Side-chain substitutions in an antibody Fv modelled against a Crinkler effector domain

The starting design was an antibody Fv, made of a heavy chain (HC) and a light chain (LC) variable domain, and it had no well-defined position on its target, a Crinkler effector protein N-terminal domain-containing protein from Suillineae. All structures and binding effects described here came from computation, and none was measured experimentally.

Target sequence: MYANYKLNCLVLGDDPNHIFPVNIAQTQTVGDLKKVIKDEKKHAFRDVDADGLKLWNVDLPLEGDTFEHLNGLKPDPKESLSPWVKLLKVFSEIPEEEHLHIVVQGPPAGELSVNIATLSSTLMAV

Starting Fv: VH: QVQLTESGPGLVAPSQSLSITCTVSGFSLTDYRVHWVRQPPGKGLEWLVVIWRRGYARYNSALKSRLSISKDNSKSQVFLKMNSLQTDDTAMYYCARNYGIDYWGQGTTLTVSS VL: DIELTQSPATLSVTPGDSVSLSCRASQSLLFVLHWYQQKSHESPRLLIKYIDTLESGIPSRFSGSGSGTDFTLSINSVETEDFGMYFCQQELKYPYTFGGGTKLEIK

Structure prediction before any mutation:
Amino acid sequence: MYANYKLNCLVLGDDPNHIFPVNIAQTQTVGDLKKVIKDEKKHAFRDVDADGLKLWNVDLPLEGDTFEHLNGLKPDPKESLSPWVKLLKVFSEIPEEEHLHIVVQGPPAGELSVNIATLSSTLMAV
Amino acid sequence: QVQLTESGPGLVAPSQSLSITCTVSGFSLTDYRVHWVRQPPGKGLEWLVVIWRRGYARYNSALKSRLSISKDNSKSQVFLKMNSLQTDDTAMYYCARNYGIDYWGQGTTLTVSS
Amino acid sequence: DIELTQSPATLSVTPGDSVSLSCRASQSLLFVLHWYQQKSHESPRLLIKYIDTLESGIPSRFSGSGSGTDFTLSINSVETEDFGMYFCQQELKYPYTFGGGTKLEIK
Repeated sequence: MYANYKLNCLVLGDDPNHIFPVNIAQTQTVGDLKKVIKDEKKHAFRDVDADGLKLWNVDLPLEGDTFEHLNGLKPDPKESLSPWVKLLKVFSEIPEEEHLHIVVQGPPAGELSVNIATLSSTLMAV
Repeated sequence: QVQLTESGPGLVAPSQSLSITCTVSGFSLTDYRVHWVRQPPGKGLEWLVVIWRRGYARYNSALKSRLSISKDNSKSQVFLKMNSLQTDDTAMYYCARNYGIDYWGQGTTLTVSS
Repeated sequence: DIELTQSPATLSVTPGDSVSLSCRASQSLLFVLHWYQQKSHESPRLLIKYIDTLESGIPSRFSGSGSGTDFTLSINSVETEDFGMYFCQQELKYPYTFGGGTKLEIK
């Protein structure tokens, strides 16, 4: 029986108090994780396709001095996770419950073609 | 005052096992993680293992097959066991606490020699 | 494993000199880079955590800087008590690793 992971996620630039958990099976992929994250943060990412998200794995304790430094996160774009990788290959052991595991970034504003359509609909409704 | 004190056998023959104890005072093992770090004579530091305050452990993968860590919160003790010792396991062994390790024990010397 | 390369291996100075010690990582460390001092026959001592946060009780002549893969420990006006070994450490990914160290010695 495969363990489900409970992954603590933070959208890059958000207040650390907005860290949110995601449940996902270890046999699922990073691409599957993007879909779950978008669904969990549907308002923040409503103009973003799931495959437009970038994810990084980290292993940072959510306590004391580390919690206070989470605003300083600057992940390397070259180290973002590939969507086809299974989560069991990303995490060699069961992720610790009191750590941050995933940092999430949406695409730059200039690449929001889906967002343009959504924004137009919103403006017309007002 | 925070203190960590290592105690161990000093001299061990090759192929035998190491058992060392870290006794802590001034804090609870339910509040802080504890690491083991070693330093061969005249060389740098090598991180071995950490035990989380809830008892979960993470091992240096190069040594994982030979290491085990446990603790007794009520006795304020952390235990390290290392099997199949070789001469290159000769080092000072430190226990240390926290993330951003803020307190270190004095260390205990292990010599592996026939 | 994340490799940390410290340079120079040895730095010979006179008390009063200002110095910089380098630590270079094989991959980005975000903010999880710490500096330790180890004097002869003593345990390591935490100086700076998270690149630039000075540990309580450490003199203000010590400072840290850097980002990504390149980090620096600076000592403004070295004092005789500062001679010893200096190590950087990453706690971003297991296994946690230390640099090989820089020896600060009297000229």

Residues are numbered sequentially along each chain, rather than by an antibody convention. Each mutant was built from, and compared with, the best design so far, called the reference.

The first mutant, LC K93R, increased predicted affinity and became the reference. The Fv now took up a defined position, with the arginine in CDR-L3 hydrogen bonding to the backbone of target N57. Both side chains are positive, so the advantage probably came from arginine's longer reach and its flat guanidinium group, a good partner for backbone oxygens.

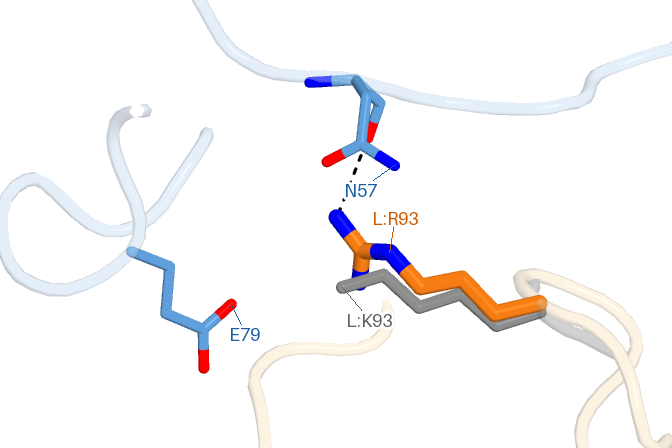
LC K93R is shown near target N57 and E79, with the old side chain gray, the new one orange and target residues blue. In every panel, a dashed line is a polar contact in that particular model; the text follows the consensus of the predictions, so the two can differ.

HC R54N/A57T/Y99F with LC R93K was disfavored by the calculation and was set aside. In the reference, HC R54 and A57 only grazed the target, while HC Y99 in CDR-H3 lay against target P61 and T66. The mutant could not be placed reliably. Restoring the LC lysine was the likeliest cause, since it undid the substitution that had established the binding mode.

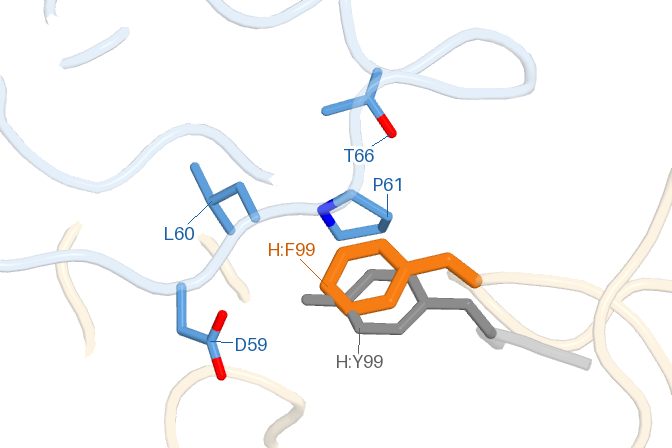
HC Y99F is shown with target D59, L60, P61 and T66.

HC N98A with LC L30F sharply decreased predicted affinity. LC L30 in CDR-L1 had rested on target L73 and P75, whereas HC N98 had no persistent target contact. The mutant lost its defined position. The larger ring may have crowded the interface, or the asparagine may have supported CDR-H3 from within, and the two possibilities could not be separated.

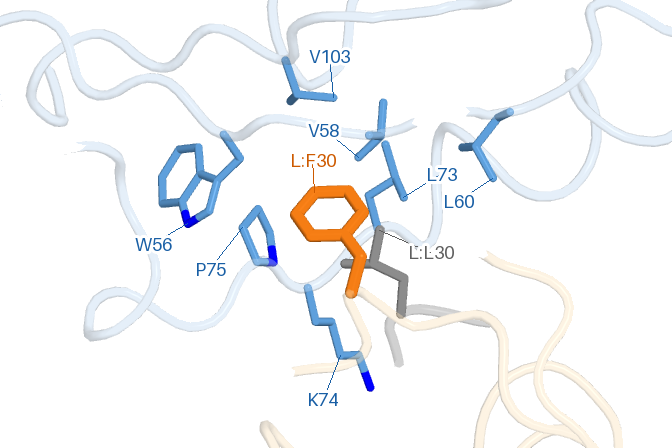
LC L30F is shown with target W56, V58, L73 and P75.

HC A57W/R58N/Y99W with LC K49Y was predicted to be severely damaging, and no dependable complex emerged. HC R58 had formed a salt bridge with target E93 and a hydrogen bond to the backbone of I94, and the framework residue LC K49 had paired with target D65. Removing these charges from an acidic surface while adding bulky tryptophans could have hurt in several ways.

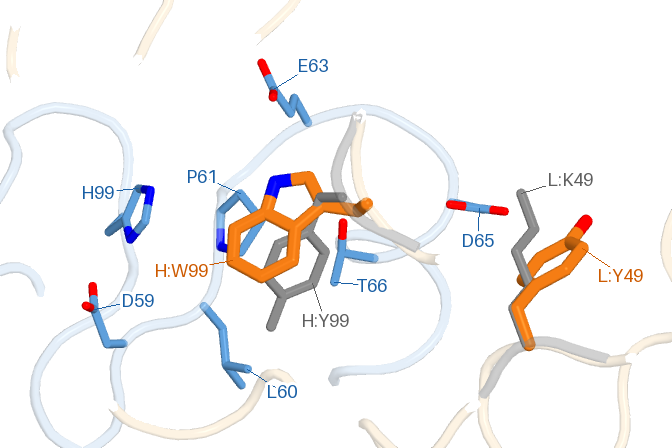
HC Y99W and LC K49Y, laid onto the earlier design's pose, are shown with target P61, D65 and T66.

LC S28D/L30F was strongly disfavored by the calculation. The backbone of LC S28 had hydrogen bonded to target E79, so an aspartate there would bring one negative charge close to another. That repulsion may explain why the Fv no longer settled on the target, although the phenylalanine could also have contributed. The K93R design remained the reference.

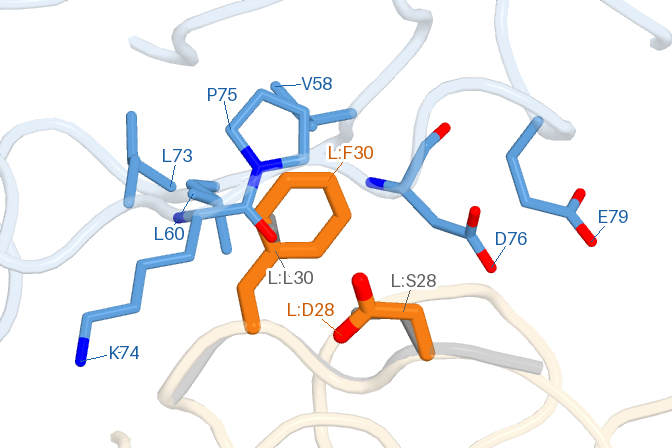
LC S28D/L30F is shown with target L73, P75, D76 and E79.

HC D31S/Y56S with LC L30F/F31N was predicted to be advantageous, and all four substitutions were carried forward. LC F30 kept the leucine's contacts with target L73 and P75 and extended them to W56, V58 and K74. Next to it, LC F31 had lain against target L60, T66, H69, L70 and L73. The smaller N31 instead hydrogen bonded to the backbone of target H69 and G72 and fitted against G72 and L73. HC S56 gained a hydrogen bond to target E96, while HC position 31 stayed out of steady contact.

L30F had previously appeared only beside LC F31, so removing the neighboring ring may have made room for the new one. That remained an inference, because the substitutions arrived together.

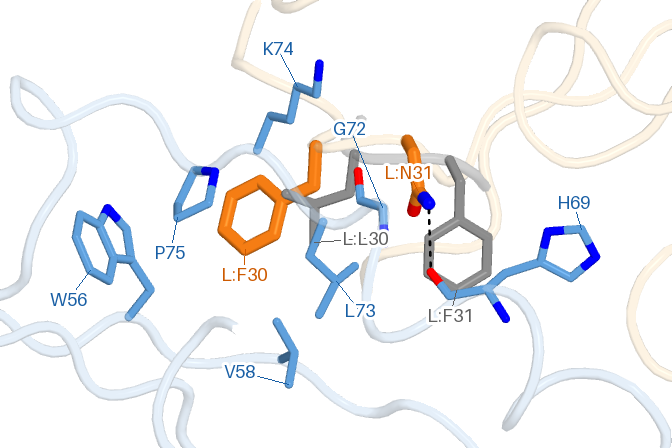
LC L30F/F31N is shown with target W56, V58, H69, G72, L73 and P75.

With HC W52S/R54N, predicted affinity increased, and the mutant became the reference. In CDR-H2, the tryptophan's contact with target H99 gave way to a serine hydrogen bond with target E96. The asparagine gave up the salt bridge that HC R54 had made with target E98, but HC R33 and R53 now lay against target E63. Smaller side chains may have let the heavy chain fit this acidic loop region more closely.

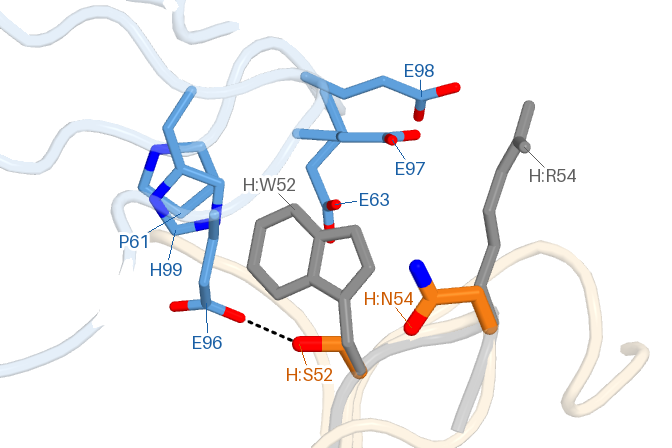
HC W52S/R54N is shown with target E63, E96, E98 and H99.

The calculation favored HC R58S/Y99H, and both substitutions were retained in the new reference. HC R58 had formed salt bridges with target D59, E93 and E96. Its replacement joined HC S52 and S56 in hydrogen bonding to E96, and the histidine kept the tyrosine's contact with target P61. Elsewhere, HC K64 came against target E93, LC V32 regained contact with L60, and LC L92 made a backbone-to-backbone hydrogen bond with D59. These gains suggested that a closer overall fit could outweigh lost salt bridges.

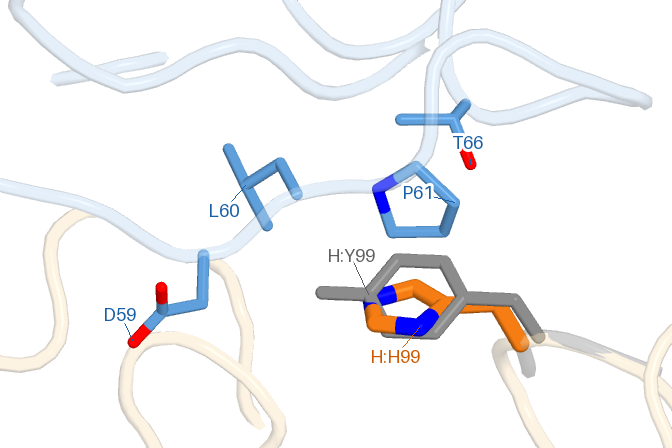
HC Y99H is shown with target D59, L60, P61 and T66.

HC R53S with LC N31M caused a large decrease in predicted affinity. HC R53 had bridged target E63 and E98, whereas the serine reached only E63, through a backbone hydrogen bond. The methionine lay against target K74 but could not reproduce the asparagine's hydrogen bonds to the H69 and G72 backbone. New heavy-chain contacts around target G64 apparently did not compensate, and HC K64 also lost its salt bridge to target E93.

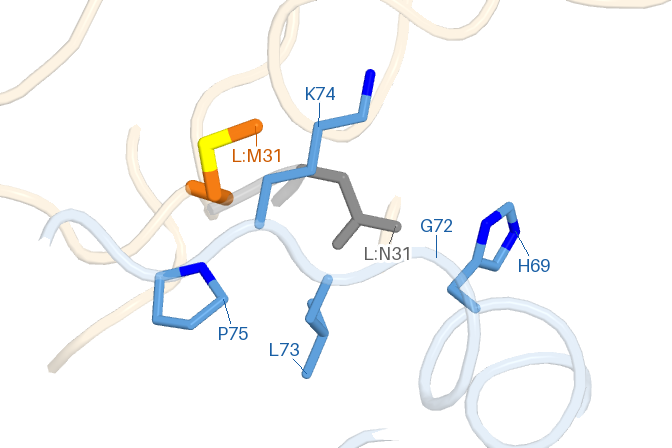
LC N31M is shown with target H69, G72, L73 and K74.

HC R33S/S56T with LC N31G/Y50P was predicted to be highly damaging. HC R33 in CDR-H1 had lain against target P61 and hydrogen bonded to target H99, and the serine did neither. The threonine lost the hydrogen bond to target E96. LC G31 made no lasting contact, nor did LC P50, although the tyrosine in CDR-L2 had hydrogen bonded to target T66 and rested on H69. With both chains weakened, the Fv shifted on the target.

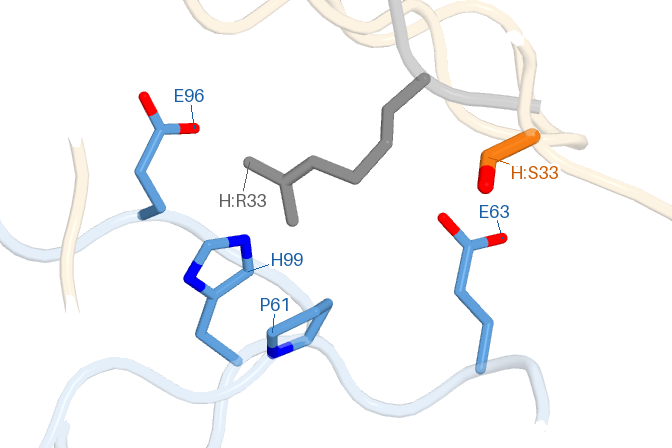
HC R33S is shown with target P61, E63, E96 and H99.

For HC A57G with LC F30E, predicted affinity fell steeply. HC position 57 was only at the fringe of the interface before and after. The glutamate still met target L73, K74 and P75 and added a hydrogen bond to the K74 backbone, but it lost the ring's contacts with W56 and V58. A charged group on this largely nonpolar patch was the more plausible cause, though glycine could also have loosened CDR-H2.

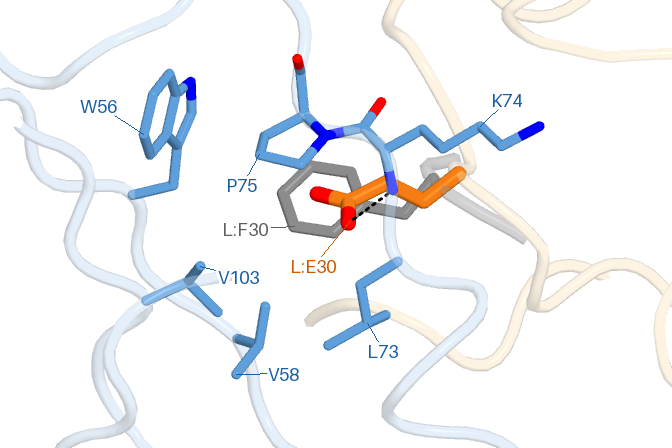
LC F30E is shown with target W56, V58, L73, K74 and P75.

HC S56K was strongly disfavored by the calculation. The lysine lay against target E96 without forming a salt bridge, and the hydrogen bonds from both HC S56 and HC S52 to that glutamate disappeared. Because this was a single substitution, it showed that an opposite charge was not enough here. The site seemed to need a short donor in the right position.

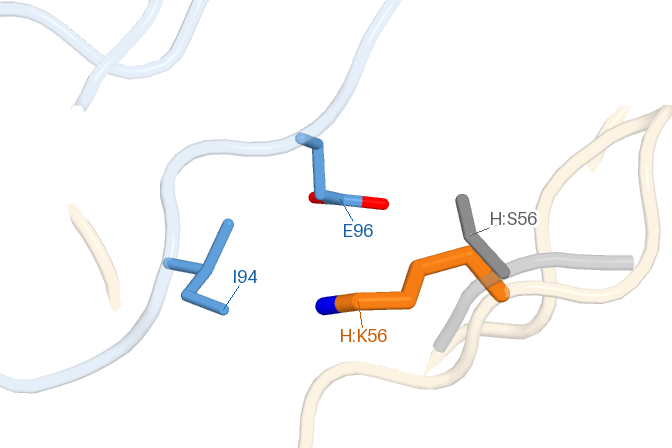
HC S56K is shown with target I94 and E96.

HC R33K/A57K lowered predicted affinity by a wide margin. HC K33 kept the charge but only brushed target P61, E63 and H99, losing the arginine's hydrogen bond. HC K57 found no steady partner, and HC S56 and S58 no longer bonded to target E96. As at LC position 93, lysine appeared to be a poor stand-in for arginine, although the second lysine may itself have disturbed the serines flanking it.

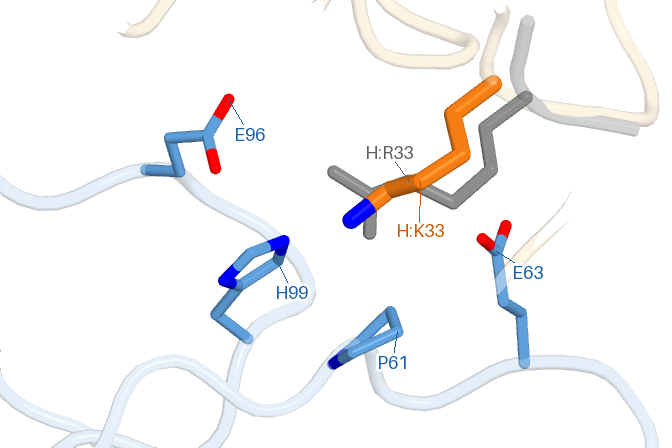
HC R33K is shown with target P61, E63, E96 and H99.

HC R53N with LC S28T was predicted to be very damaging. The threonine kept the backbone hydrogen bond to target E79, added another hydrogen bond to it and touched D76. The asparagine, however, lost the salt bridges with target E63 and E98, and HC S52 let go of E96. Both mutants lacking HC R53 had fared badly, which pointed to this arginine as important, though neither changed it alone.

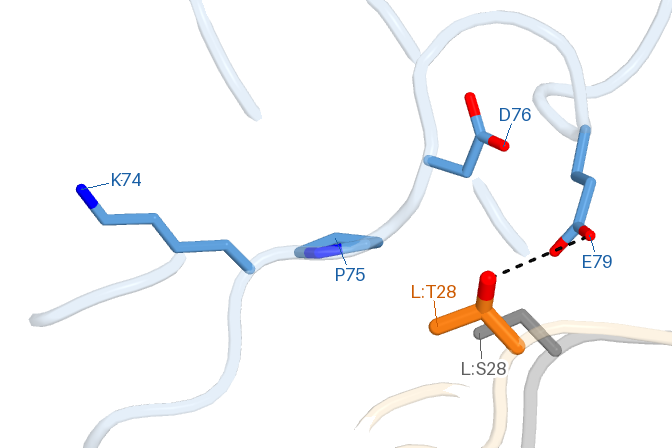
LC S28T is shown with target K74, P75, D76 and E79.

HC N54Y/S58L with LC K49S/T53S was heavily disfavored by the calculation. The tyrosine gained contact with target E98, but the leucine could not hydrogen bond to E96, and the bonds from HC S52 and LC Y94 to E96 were lost as well, along with the HC R53 salt bridge to E98. The light-chain serines gave up the salt bridge with target D65 and most of the contact with H69. The added nonpolar contact seemed a poor exchange for these polar interactions.

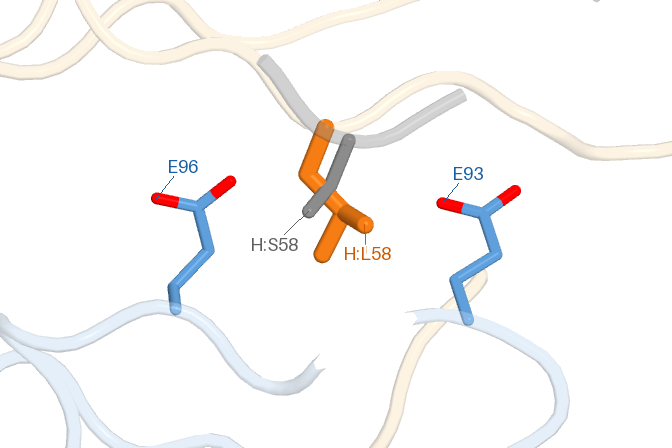
HC S58L is shown with target E93 and E96.

HC H99L with LC Y50T/R93K/Y96R greatly decreased predicted affinity and left the Fv without a defined position. The substitutions replaced the histidine on target P61, the tyrosine on T66 and H69, and the CDR-L3 residues that bonded to the backbone of N57 and D59. No single cause could be assigned, but every design with lysine at LC position 93 had failed to settle on the target.

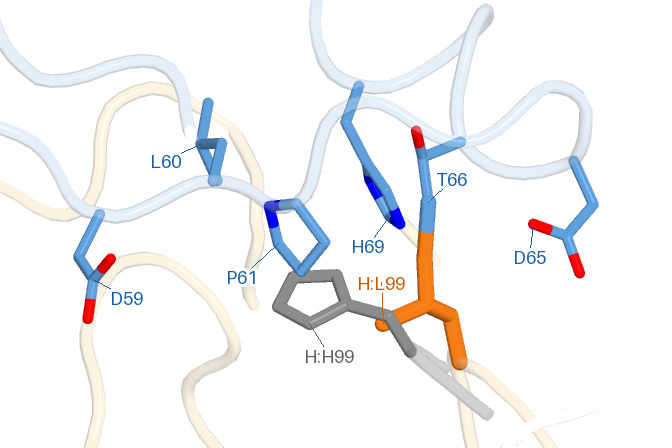
HC H99L is shown with target D59, L60, P61 and T66.

The best design was therefore the reference established by HC R58S/Y99H. It carried HC D31S/W52S/R54N/Y56S/R58S/Y99H and LC L30F/F31N/K93R, had a confidently modelled interface, and was far better than the starting Fv in predicted affinity.

Final Fv: VH: QVQLTESGPGLVAPSQSLSITCTVSGFSLTSYRVHWVRQPPGKGLEWLVVISRNGSASYNSALKSRLSISKDNSKSQVFLKMNSLQTDDTAMYYCARNHGIDYWGQGTTLTVSS VL: DIELTQSPATLSVTPGDSVSLSCRASQSLFNVLHWYQQKSHESPRLLIKYIDTLESGIPSRFSGSGSGTDFTLSINSVETEDFGMYFCQQELRYPYTFGGGTKLEIK

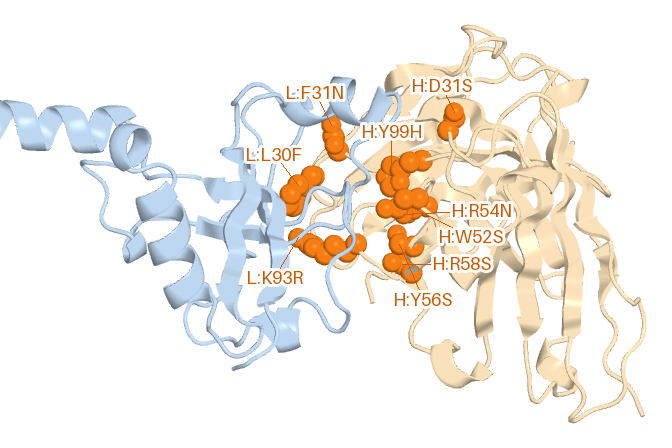
The final complex is shown with the target pale blue, the Fv pale orange and the side chains that differ from the start as orange spheres.

On the light-chain side, the predictions favored arginine at LC 93 for the backbone of target N57, with LC L92, Y94 and Y96 holding target D59. They favored an aromatic ring at LC 30 for the patch formed by target W56, V58, L73 and P75, provided it came with a small polar neighbor, asparagine at LC 31, for the H69 and G72 backbone. LC K49, Y50 and T53 covered the target helix at D65, T66 and H69.

On the heavy-chain side, the predictions favored serines at HC 52, 56 and 58 around target E96, arginine at HC 53 for E63 and E98, and arginine at HC 33 for target P61 and H99. HC H99 also rested on P61, and HC K64 paired with target E93. The calculations argued against lysine in place of the interface arginines, long or nonpolar side chains within the serine cluster, and acidic residues at LC 28 or 30. Only LC K93R and HC S56K were examined alone, so the other preferences rested on combined substitutions and their modelled contacts.